Client: The site offers exposed leucines with aspartates close by, on a putative pre-16S rRNA nuclease from bacteria. How does a minibinder cover the greasy side chains while keeping the charged ones satisfied?

The target sequence is: MDDRLAALDIGTKRIGVAVSDALGLTAQPLCVIQRRSVAADIEQIQAALADYAVRRVVVGLPLQMDGSEGEQAALVRRFCRELEAVTGLEILYQDERLTTVESERRLIDAGVRRKARKKVIDKTAAALILQSYLDAAGAVP

The starting binder is: SLRRLLQRLYDRVEREIRDPEYKQSFVRLLERALATGDRRRQRRYLRRARRALKRVARESPGAAAILAYAERQ

Structure prediction before any mutation:
Amino acid sequence: MDDRLAALDIGTKRIGVAVSDALGLTAQPLCVIQRRSVAADIEQIQAALADYAVRRVVVGLPLQMDGSEGEQAALVRRFCRELEAVTGLEILYQDERLTTVESERRLIDAGVRRKARKKVIDKTAAALILQSYLDAAGAVP
Amino acid sequence: SLRRLLQRLYDRVEREIRDPEYKQSFVRLLERALATGDRRRQRRYLRRARRALKRVARESPGAAAILAYAERQ
Repeated sequence: MDDRLAALDIGTKRIGVAVSDALGLTAQPLCVIQRRSVAADIEQIQAALADYAVRRVVVGLPLQMDGSEGEQAALVRRFCRELEAVTGLEILYQDERLTTVESERRLIDAGVRRKARKKVIDKTAAALILQSYLDAAGAVP
Repeated sequence: SLRRLLQRLYDRVEREIRDPEYKQSFVRLLERALATGDRRRQRRYLRRARRALKRVARESPGAAAILAYAERQ
């Protein structure tokens, strides 16, 4: 089988991890890492991905509503520079705004209450980032 | 219609794919195809499903049968 693609949702306290399925069709959540230090976080990412032969990682960028990069996006980019330096993984950035909105719309359509929606989004954000990337890649002829 | 074809593929995947990982992958993809109202997205999902069915047809009799059905449509 070809290499699996992974995605990271890098927050201030947690990192969500997702991987593509065996057929490269859909994303599935893999785990949530509790952040401690840059070195420890990278070690946990490597451990989580060890069985999947991952070479490329999609990372969500938390852009502000006007599309500009703020403090959080800068922190994400700084972490990813270190991740790339340590692991050799290729980092592919994706606009996190669209994936978050899509998640909320789907939860509204499913009738999930607002409080529960926030919790579900946190749990599946990495998978949504990856699924959006996989859907866009299928658009190329 | 395209939606009816996607629904029939979904139903056949549920019944006829025995490998649980393959079944889950196809089910999730077809659920996404059925959830969208965009015909371009539905056609892309169908193409992806057909390619993946071809890849596993030799090891999955269910996939081979579903692929043969899909190609007649």

Consultant: Every structure and binding effect discussed here is a computational prediction, with nothing measured. The binder starts with its second and third helices against a target loop carrying D21, L23 and L25, a strand with T26 and Q28, and a helix with Q131 and D135. Each step mutates the parent, meaning the best design so far.

Client: What does L29Y/Y45F/V56S do?

Consultant: It ranks worse, with no reliable placement on the target. In the parent, binder L29 rests on target L25, while Y45 and V56 only graze target D135 and L23. Tyrosine may be too bulky at 29, but the mutations cannot be judged separately.

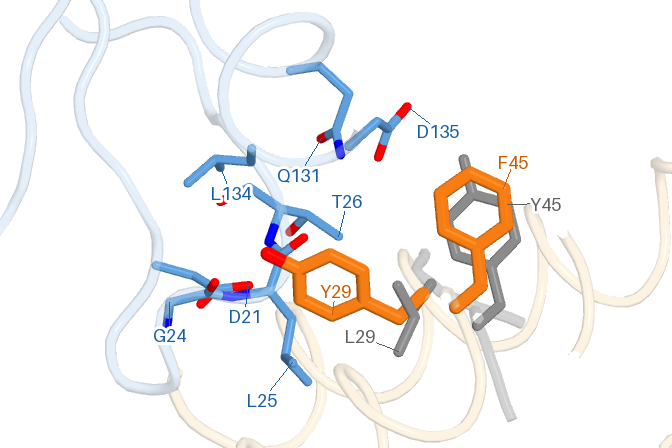
L29Y/Y45F overlaid on the parent's pose near target L25 and D135, with old side chains gray, new ones orange and target residues blue. Throughout, dashed lines are the polar contacts of just the one model drawn; the text goes by what most predictions agree on, which may be fewer bonds.

Client: And S25H/R44Y/R48A?

Consultant: A predicted loss, with an uncertain pose. Binder S25 normally hydrogen-bonds to target D21, and R48 forms a salt bridge with target D135 and hydrogen-bonds to the backbone of G24 and L25. Histidine may crowd the first site, and alanine cannot reach the second. Binder R44 has little contact to lose.

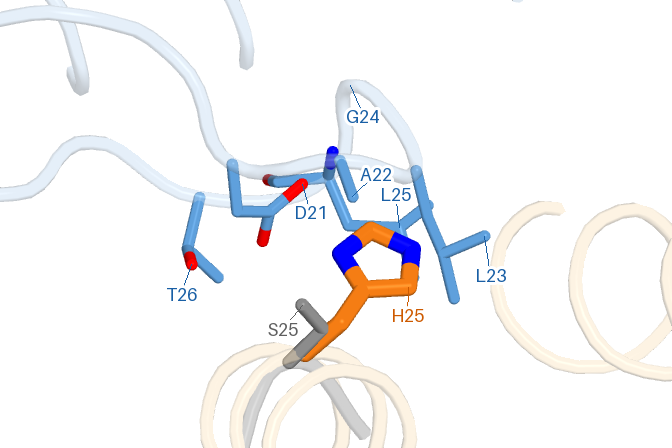
S25H overlaid on the parent's pose beside target D21 and L23.

Client: What about R32S alone?

Consultant: That ranks worse, and no clear binding mode emerges. Binder R32 lies against target Q131 and pairs with D135, although it also sits near the like charge of target R106. Serine is short and neutral, so the likely lesson is that arginine's contacts outweigh that repulsion.

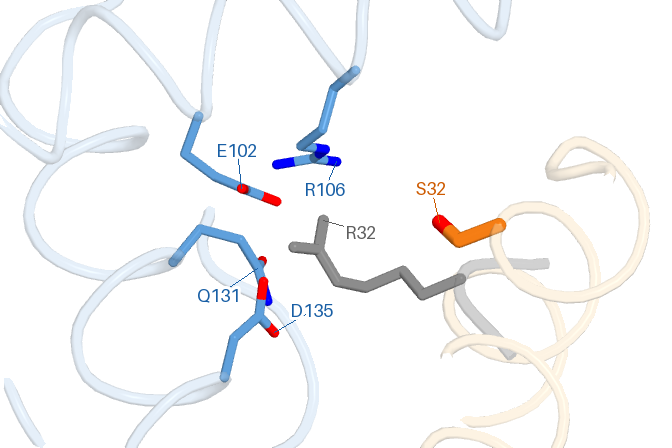
R32S with target R106, Q131 and D135.

Client: How does E21F/V56A fare?

Consultant: Worse than the parent, with no dependable pose. Binder E21 and V56 merely brush target A22 and L23, respectively, so their contacts do little to explain the result.

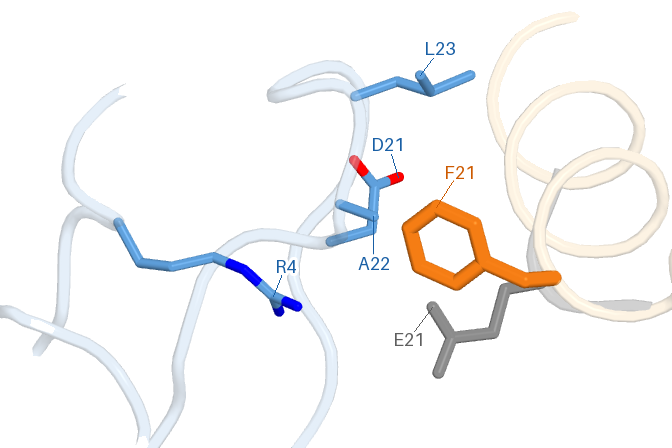
E21F overlaid on the parent's pose near target R4 and A22.

Client: Suppose the mutation is F26I.

Consultant: The prediction is a loss, and the docking becomes uncertain. The ring of binder F26 covers target L23 and L25. Isoleucine is also hydrophobic, but smaller and branched near the backbone, which suggests that shape matters here as well as greasiness.

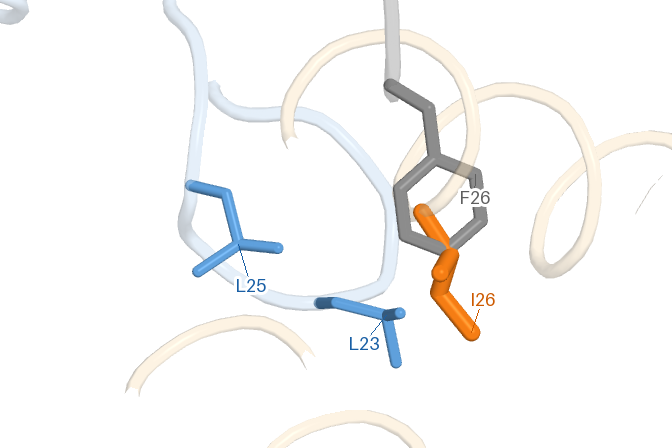
F26I beside target L23 and L25.

Client: What happens with R48Y?

Consultant: The ranking is essentially unchanged. Binder position 48 gives up its salt bridge to target D135 and its bonds to the loop backbone. Tyrosine instead hydrogen-bonds to the backbone of D135 and lies against D135 and G138. A positive charge therefore appears dispensable if other contacts replace it.

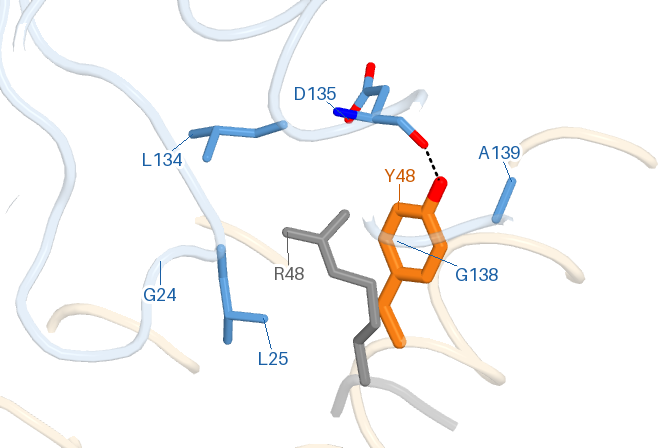
R48Y among target L25, D135 and G138.

Client: And R32S/R48A together?

Consultant: They rank worse, leaving the pose unresolved. Both binder arginines that pair with target D135 become short, neutral residues. R32S already gives a predicted loss alone, so this says little about alanine at 48.

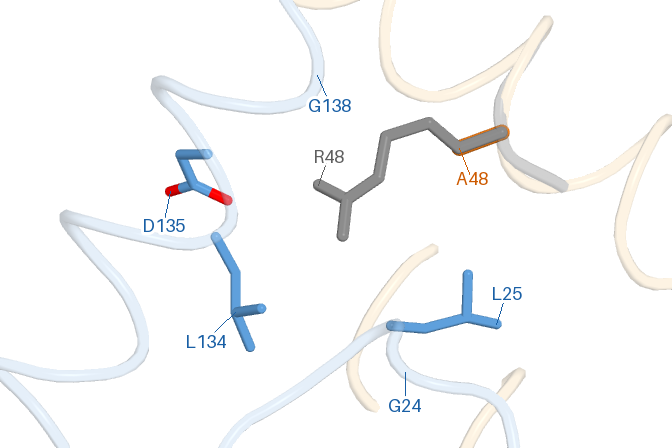
R48A overlaid on the parent's pose near target L25 and D135.

Client: Where does Y22F/A52Q land?

Consultant: It brings a predicted loss and no trustworthy pose. Binder Y22 leans on target L23, and A52 on target L25. Glutamine may be too large and polar against that leucine, though the missing tyrosine hydroxyl could also matter.

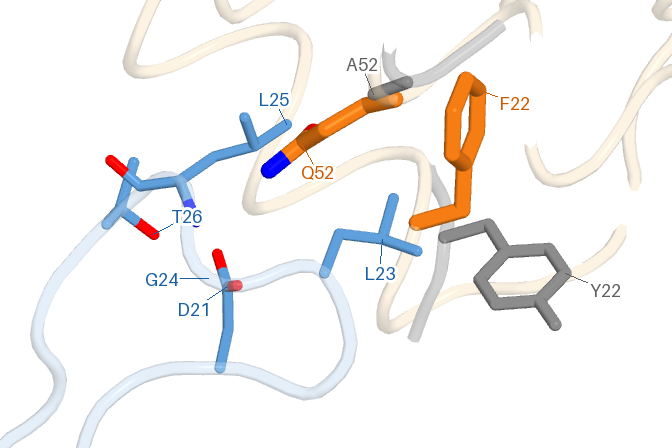
Y22F/A52Q overlaid on the parent's pose near target L23 and L25.

Client: What does the charge reversal R28E do?

Consultant: It ranks worse, without a well-defined complex. Binder R28 lies across target T26 and Q28 and hydrogen-bonds to the backbone of A27. Glutamate cannot donate that bond, but the cause could instead be the negative charge it introduces.

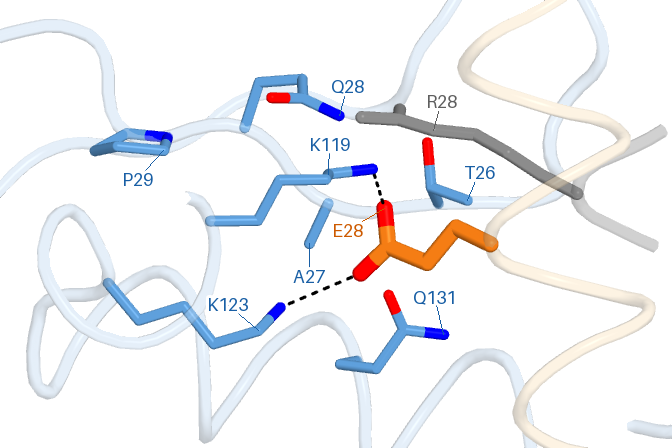
R28E near target T26, A27 and Q28.

Client: How about Y45F/V56P?

Consultant: A loss is predicted, and the binder's position is unclear. Its Y45 and V56 make only glancing contact with target D135 and L23. Proline may disrupt the third helix, and phenylalanine lacks a hydroxyl to offer the aspartate, but neither effect is isolated.

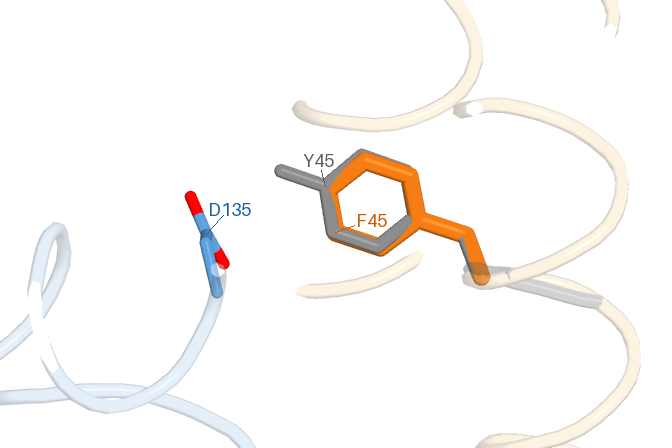
Y45F overlaid on the parent's pose beside target D135.

Client: What comes of L29I/R48K?

Consultant: A predicted gain, making this the new parent. Binder I29 keeps the contact with target L25 and adds T26, so its branching may suit this surface. Binder K48 leaves the loop backbone, hydrogen-bonds to the backbone of target L134 and rests on D135 without the former salt bridge. Either mutation, or both, could be responsible.

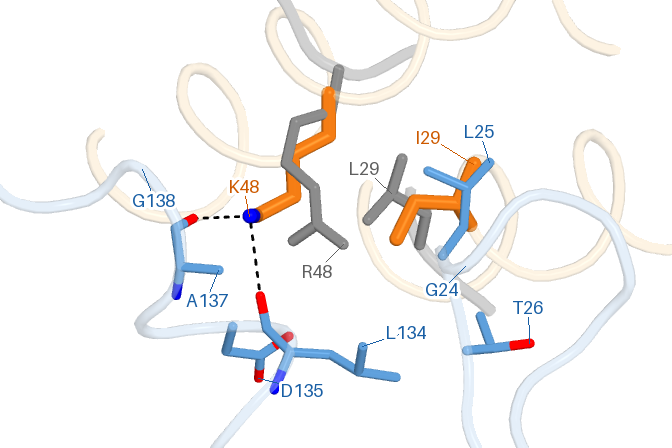
L29I/R48K with target L25, T26, L134 and D135.

Client: On that parent, what does Q24E/F26Y/I29Y do?

Consultant: It ranks far worse, and no convincing pose remains. Binder F26 and I29 together cover target L23, L25 and T26, whereas Q24 hardly reaches target Q28. Tyrosines plausibly force extra bulk and hydroxyls into a close hydrophobic fit, though the added negative charge may contribute.

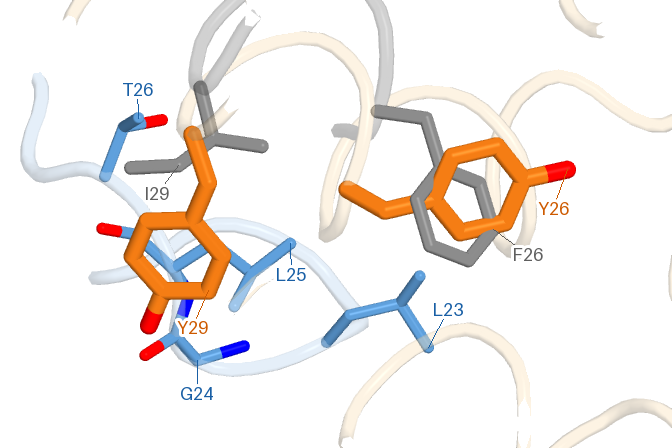
F26Y/I29Y overlaid on the parent's pose near target L23, L25 and T26.

Client: And R28G?

Consultant: This ranks better and is carried forward. In the parent, binder R28 touches target T26 and Q28 and now hydrogen-bonds to Q28; glycine only skims T26. Losing contacts does not explain a predicted gain. It does suggest that the trouble with R28E, on the earlier parent, comes from adding glutamate more than from removing arginine.

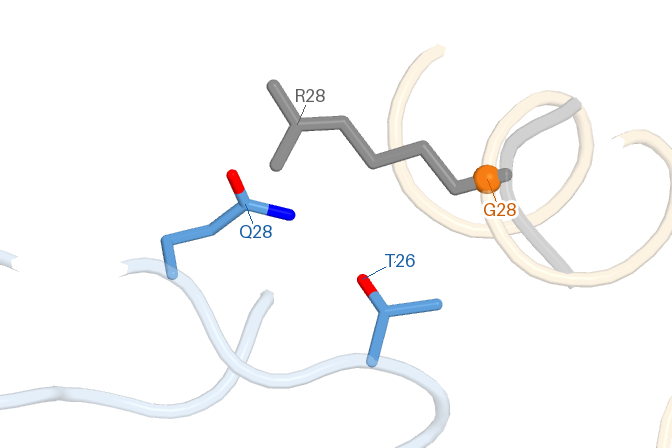
R28G beside target T26 and Q28.

Client: What is the effect of R32F?

Consultant: A predicted loss. Binder F32 sits against target T26 and Q131 and escapes the repulsion from R106, but cannot pair with D135. Binder K48 picks up a salt bridge to that aspartate, apparently without making up the difference. As with serine, arginine comes out ahead.

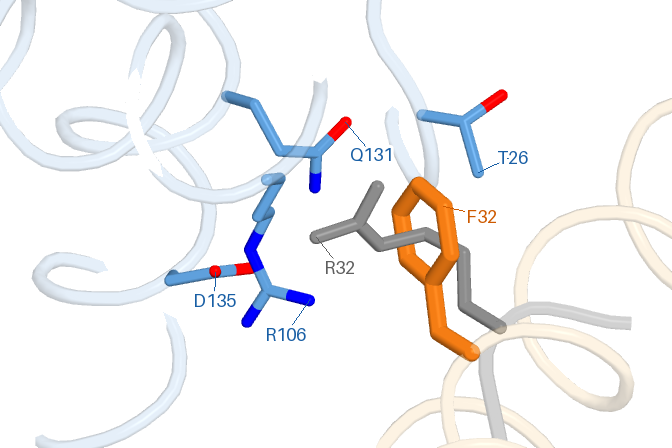
R32F with target T26, R106, Q131 and D135.

Client: How does S25F/F26Y rank?

Consultant: Far worse, with no settled pose. Binder S25 nestles against target D21 and L23, hydrogen-bonding to D21 and the L23 backbone. Phenylalanine is much larger and has no hydroxyl for those bonds, while binder Y26 brings one toward the target's leucines. Both are plausible costs, and this step cannot separate them.

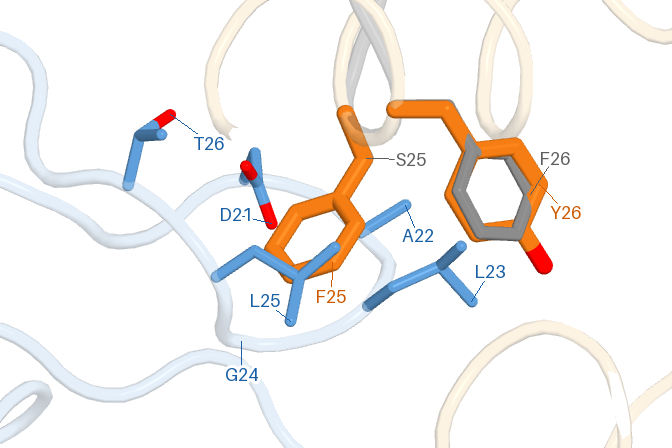
S25F/F26Y overlaid on the parent's pose near target D21, L23 and L25.

Client: What about G28L?

Consultant: There is no real change in rank, so glycine stays. Binder L28 meets target Q28, and the pose shifts. Binder R32 leaves target D135 and R106, lying on T26 and hydrogen-bonding to Q131 and the A27 backbone. Its salt bridge thus seems replaceable when arginine finds other polar partners.

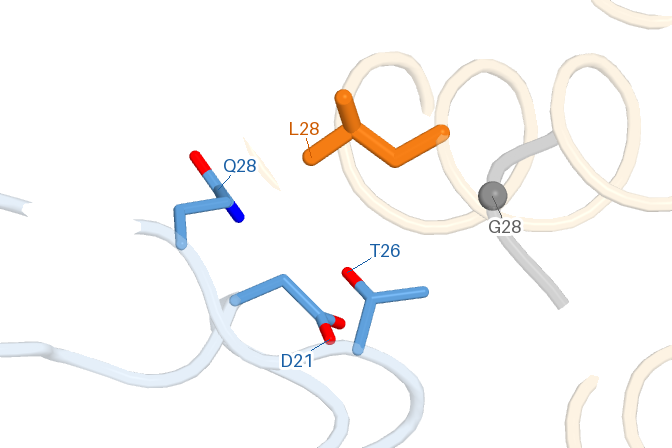
G28L near target T26 and Q28.

Client: And V13A/R44A/K48M?

Consultant: It ranks better and becomes the parent. Binder M48 trades lysine's hydrogen bonds to the backbone of target L134 and D135 for contact with L25 and G138, which suits a flexible, nonpolar side chain. Binder A44 meets target V140, where arginine only grazed D135.

The unmutated binder R41 also moves clear of target R106, pairs with D135, rests on V140 and hydrogen-bonds to the P141 backbone. Binder position 13 has no lasting target contact before or after. The predicted gain belongs to the combination.

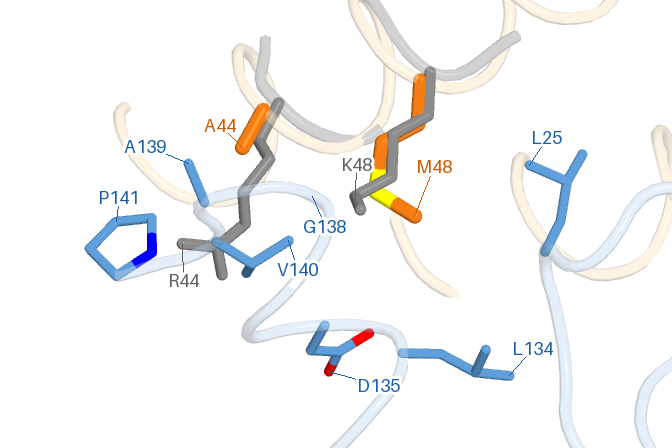
R44A/K48M with target L25, D135, G138 and V140.

Client: What follows from R32N/R41M?

Consultant: A large predicted loss, with the binder in a different pose. Both of its salt bridges to target D135 disappear. Binder N32 instead hydrogen-bonds to target Q28 and touches P29, while M41 lands on target I108, V120 and I121. The arginines probably help hold the parent's orientation, though their shares are unknown.

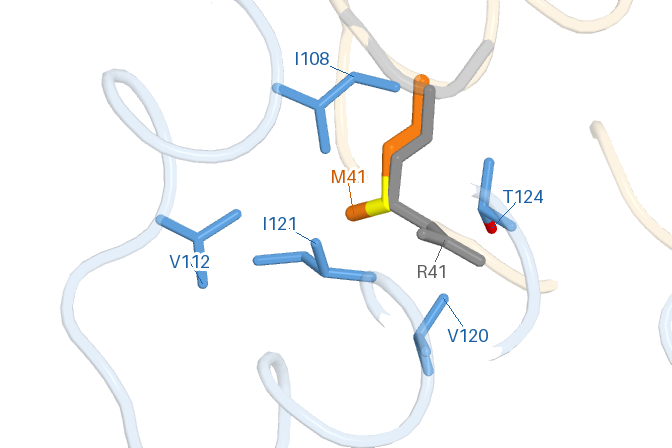
R41M near target I108, V120 and I121, with the parent overlaid on the new pose.

Client: And Y22W?

Consultant: It ranks about level, so tyrosine is kept. Either ring at binder position 22 rests on target L23, and the larger one finds no additional partner.

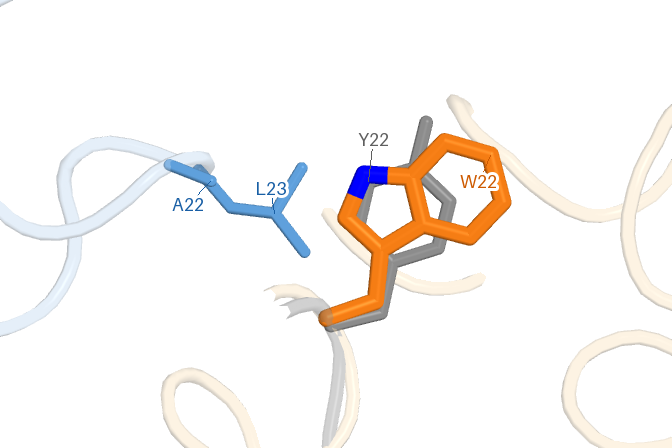
Y22W beside target A22 and L23.

Client: Which design ranks best overall?

Consultant: The one carrying V13A/R28G/L29I/R44A/R48M. It ranks far better than the start, and its interface is predicted with confidence.

Its sequence is: SLRRLLQRLYDRAEREIRDPEYKQSFVGILERALATGDRRRQRAYLRMARRALKRVARESPGAAAILAYAERQ

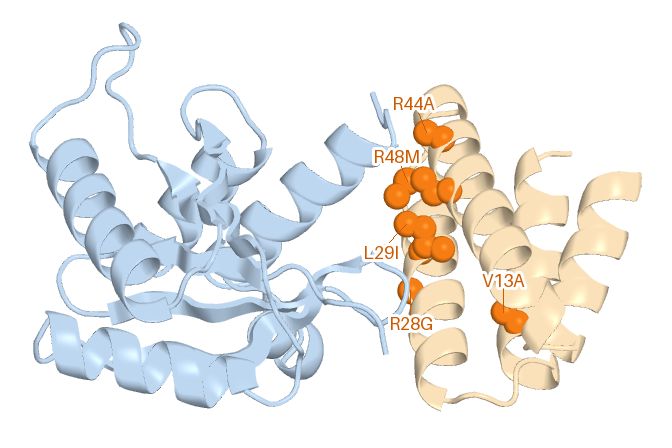
The whole final complex, with the target pale blue, the binder pale orange and side chains that differ from the start as orange spheres.

Client: So what does this target want from a binder?

Consultant: The predictions favor a close hydrophobic cover over target L23 and L25. On the binder, that means phenylalanine at 26, tyrosine or tryptophan at 22, isoleucine at 29, methionine at 48 and alanine at 52, although the support for those at 29, 48 and 52 comes from combined mutations.

Around that cover, they favor polar partners for the target's aspartates: a small hydrogen-bonding serine at binder 25 for D21, and arginines at 32 and 41 for D135. In the final model, binder Y45 also hydrogen-bonds to D135, E21 pairs with target R4, R55 bonds to the L23 backbone, and the small A44 meets V140. Binder position 28 accepts glycine or leucine.

The predictions disfavor isoleucine at binder 26, glutamate at 28, and serine or phenylalanine at 32. With less certainty, since these mutations come in groups, they also argue against rings at 25, tyrosine at 26 or 29, and stripping away the arginines that face target D135.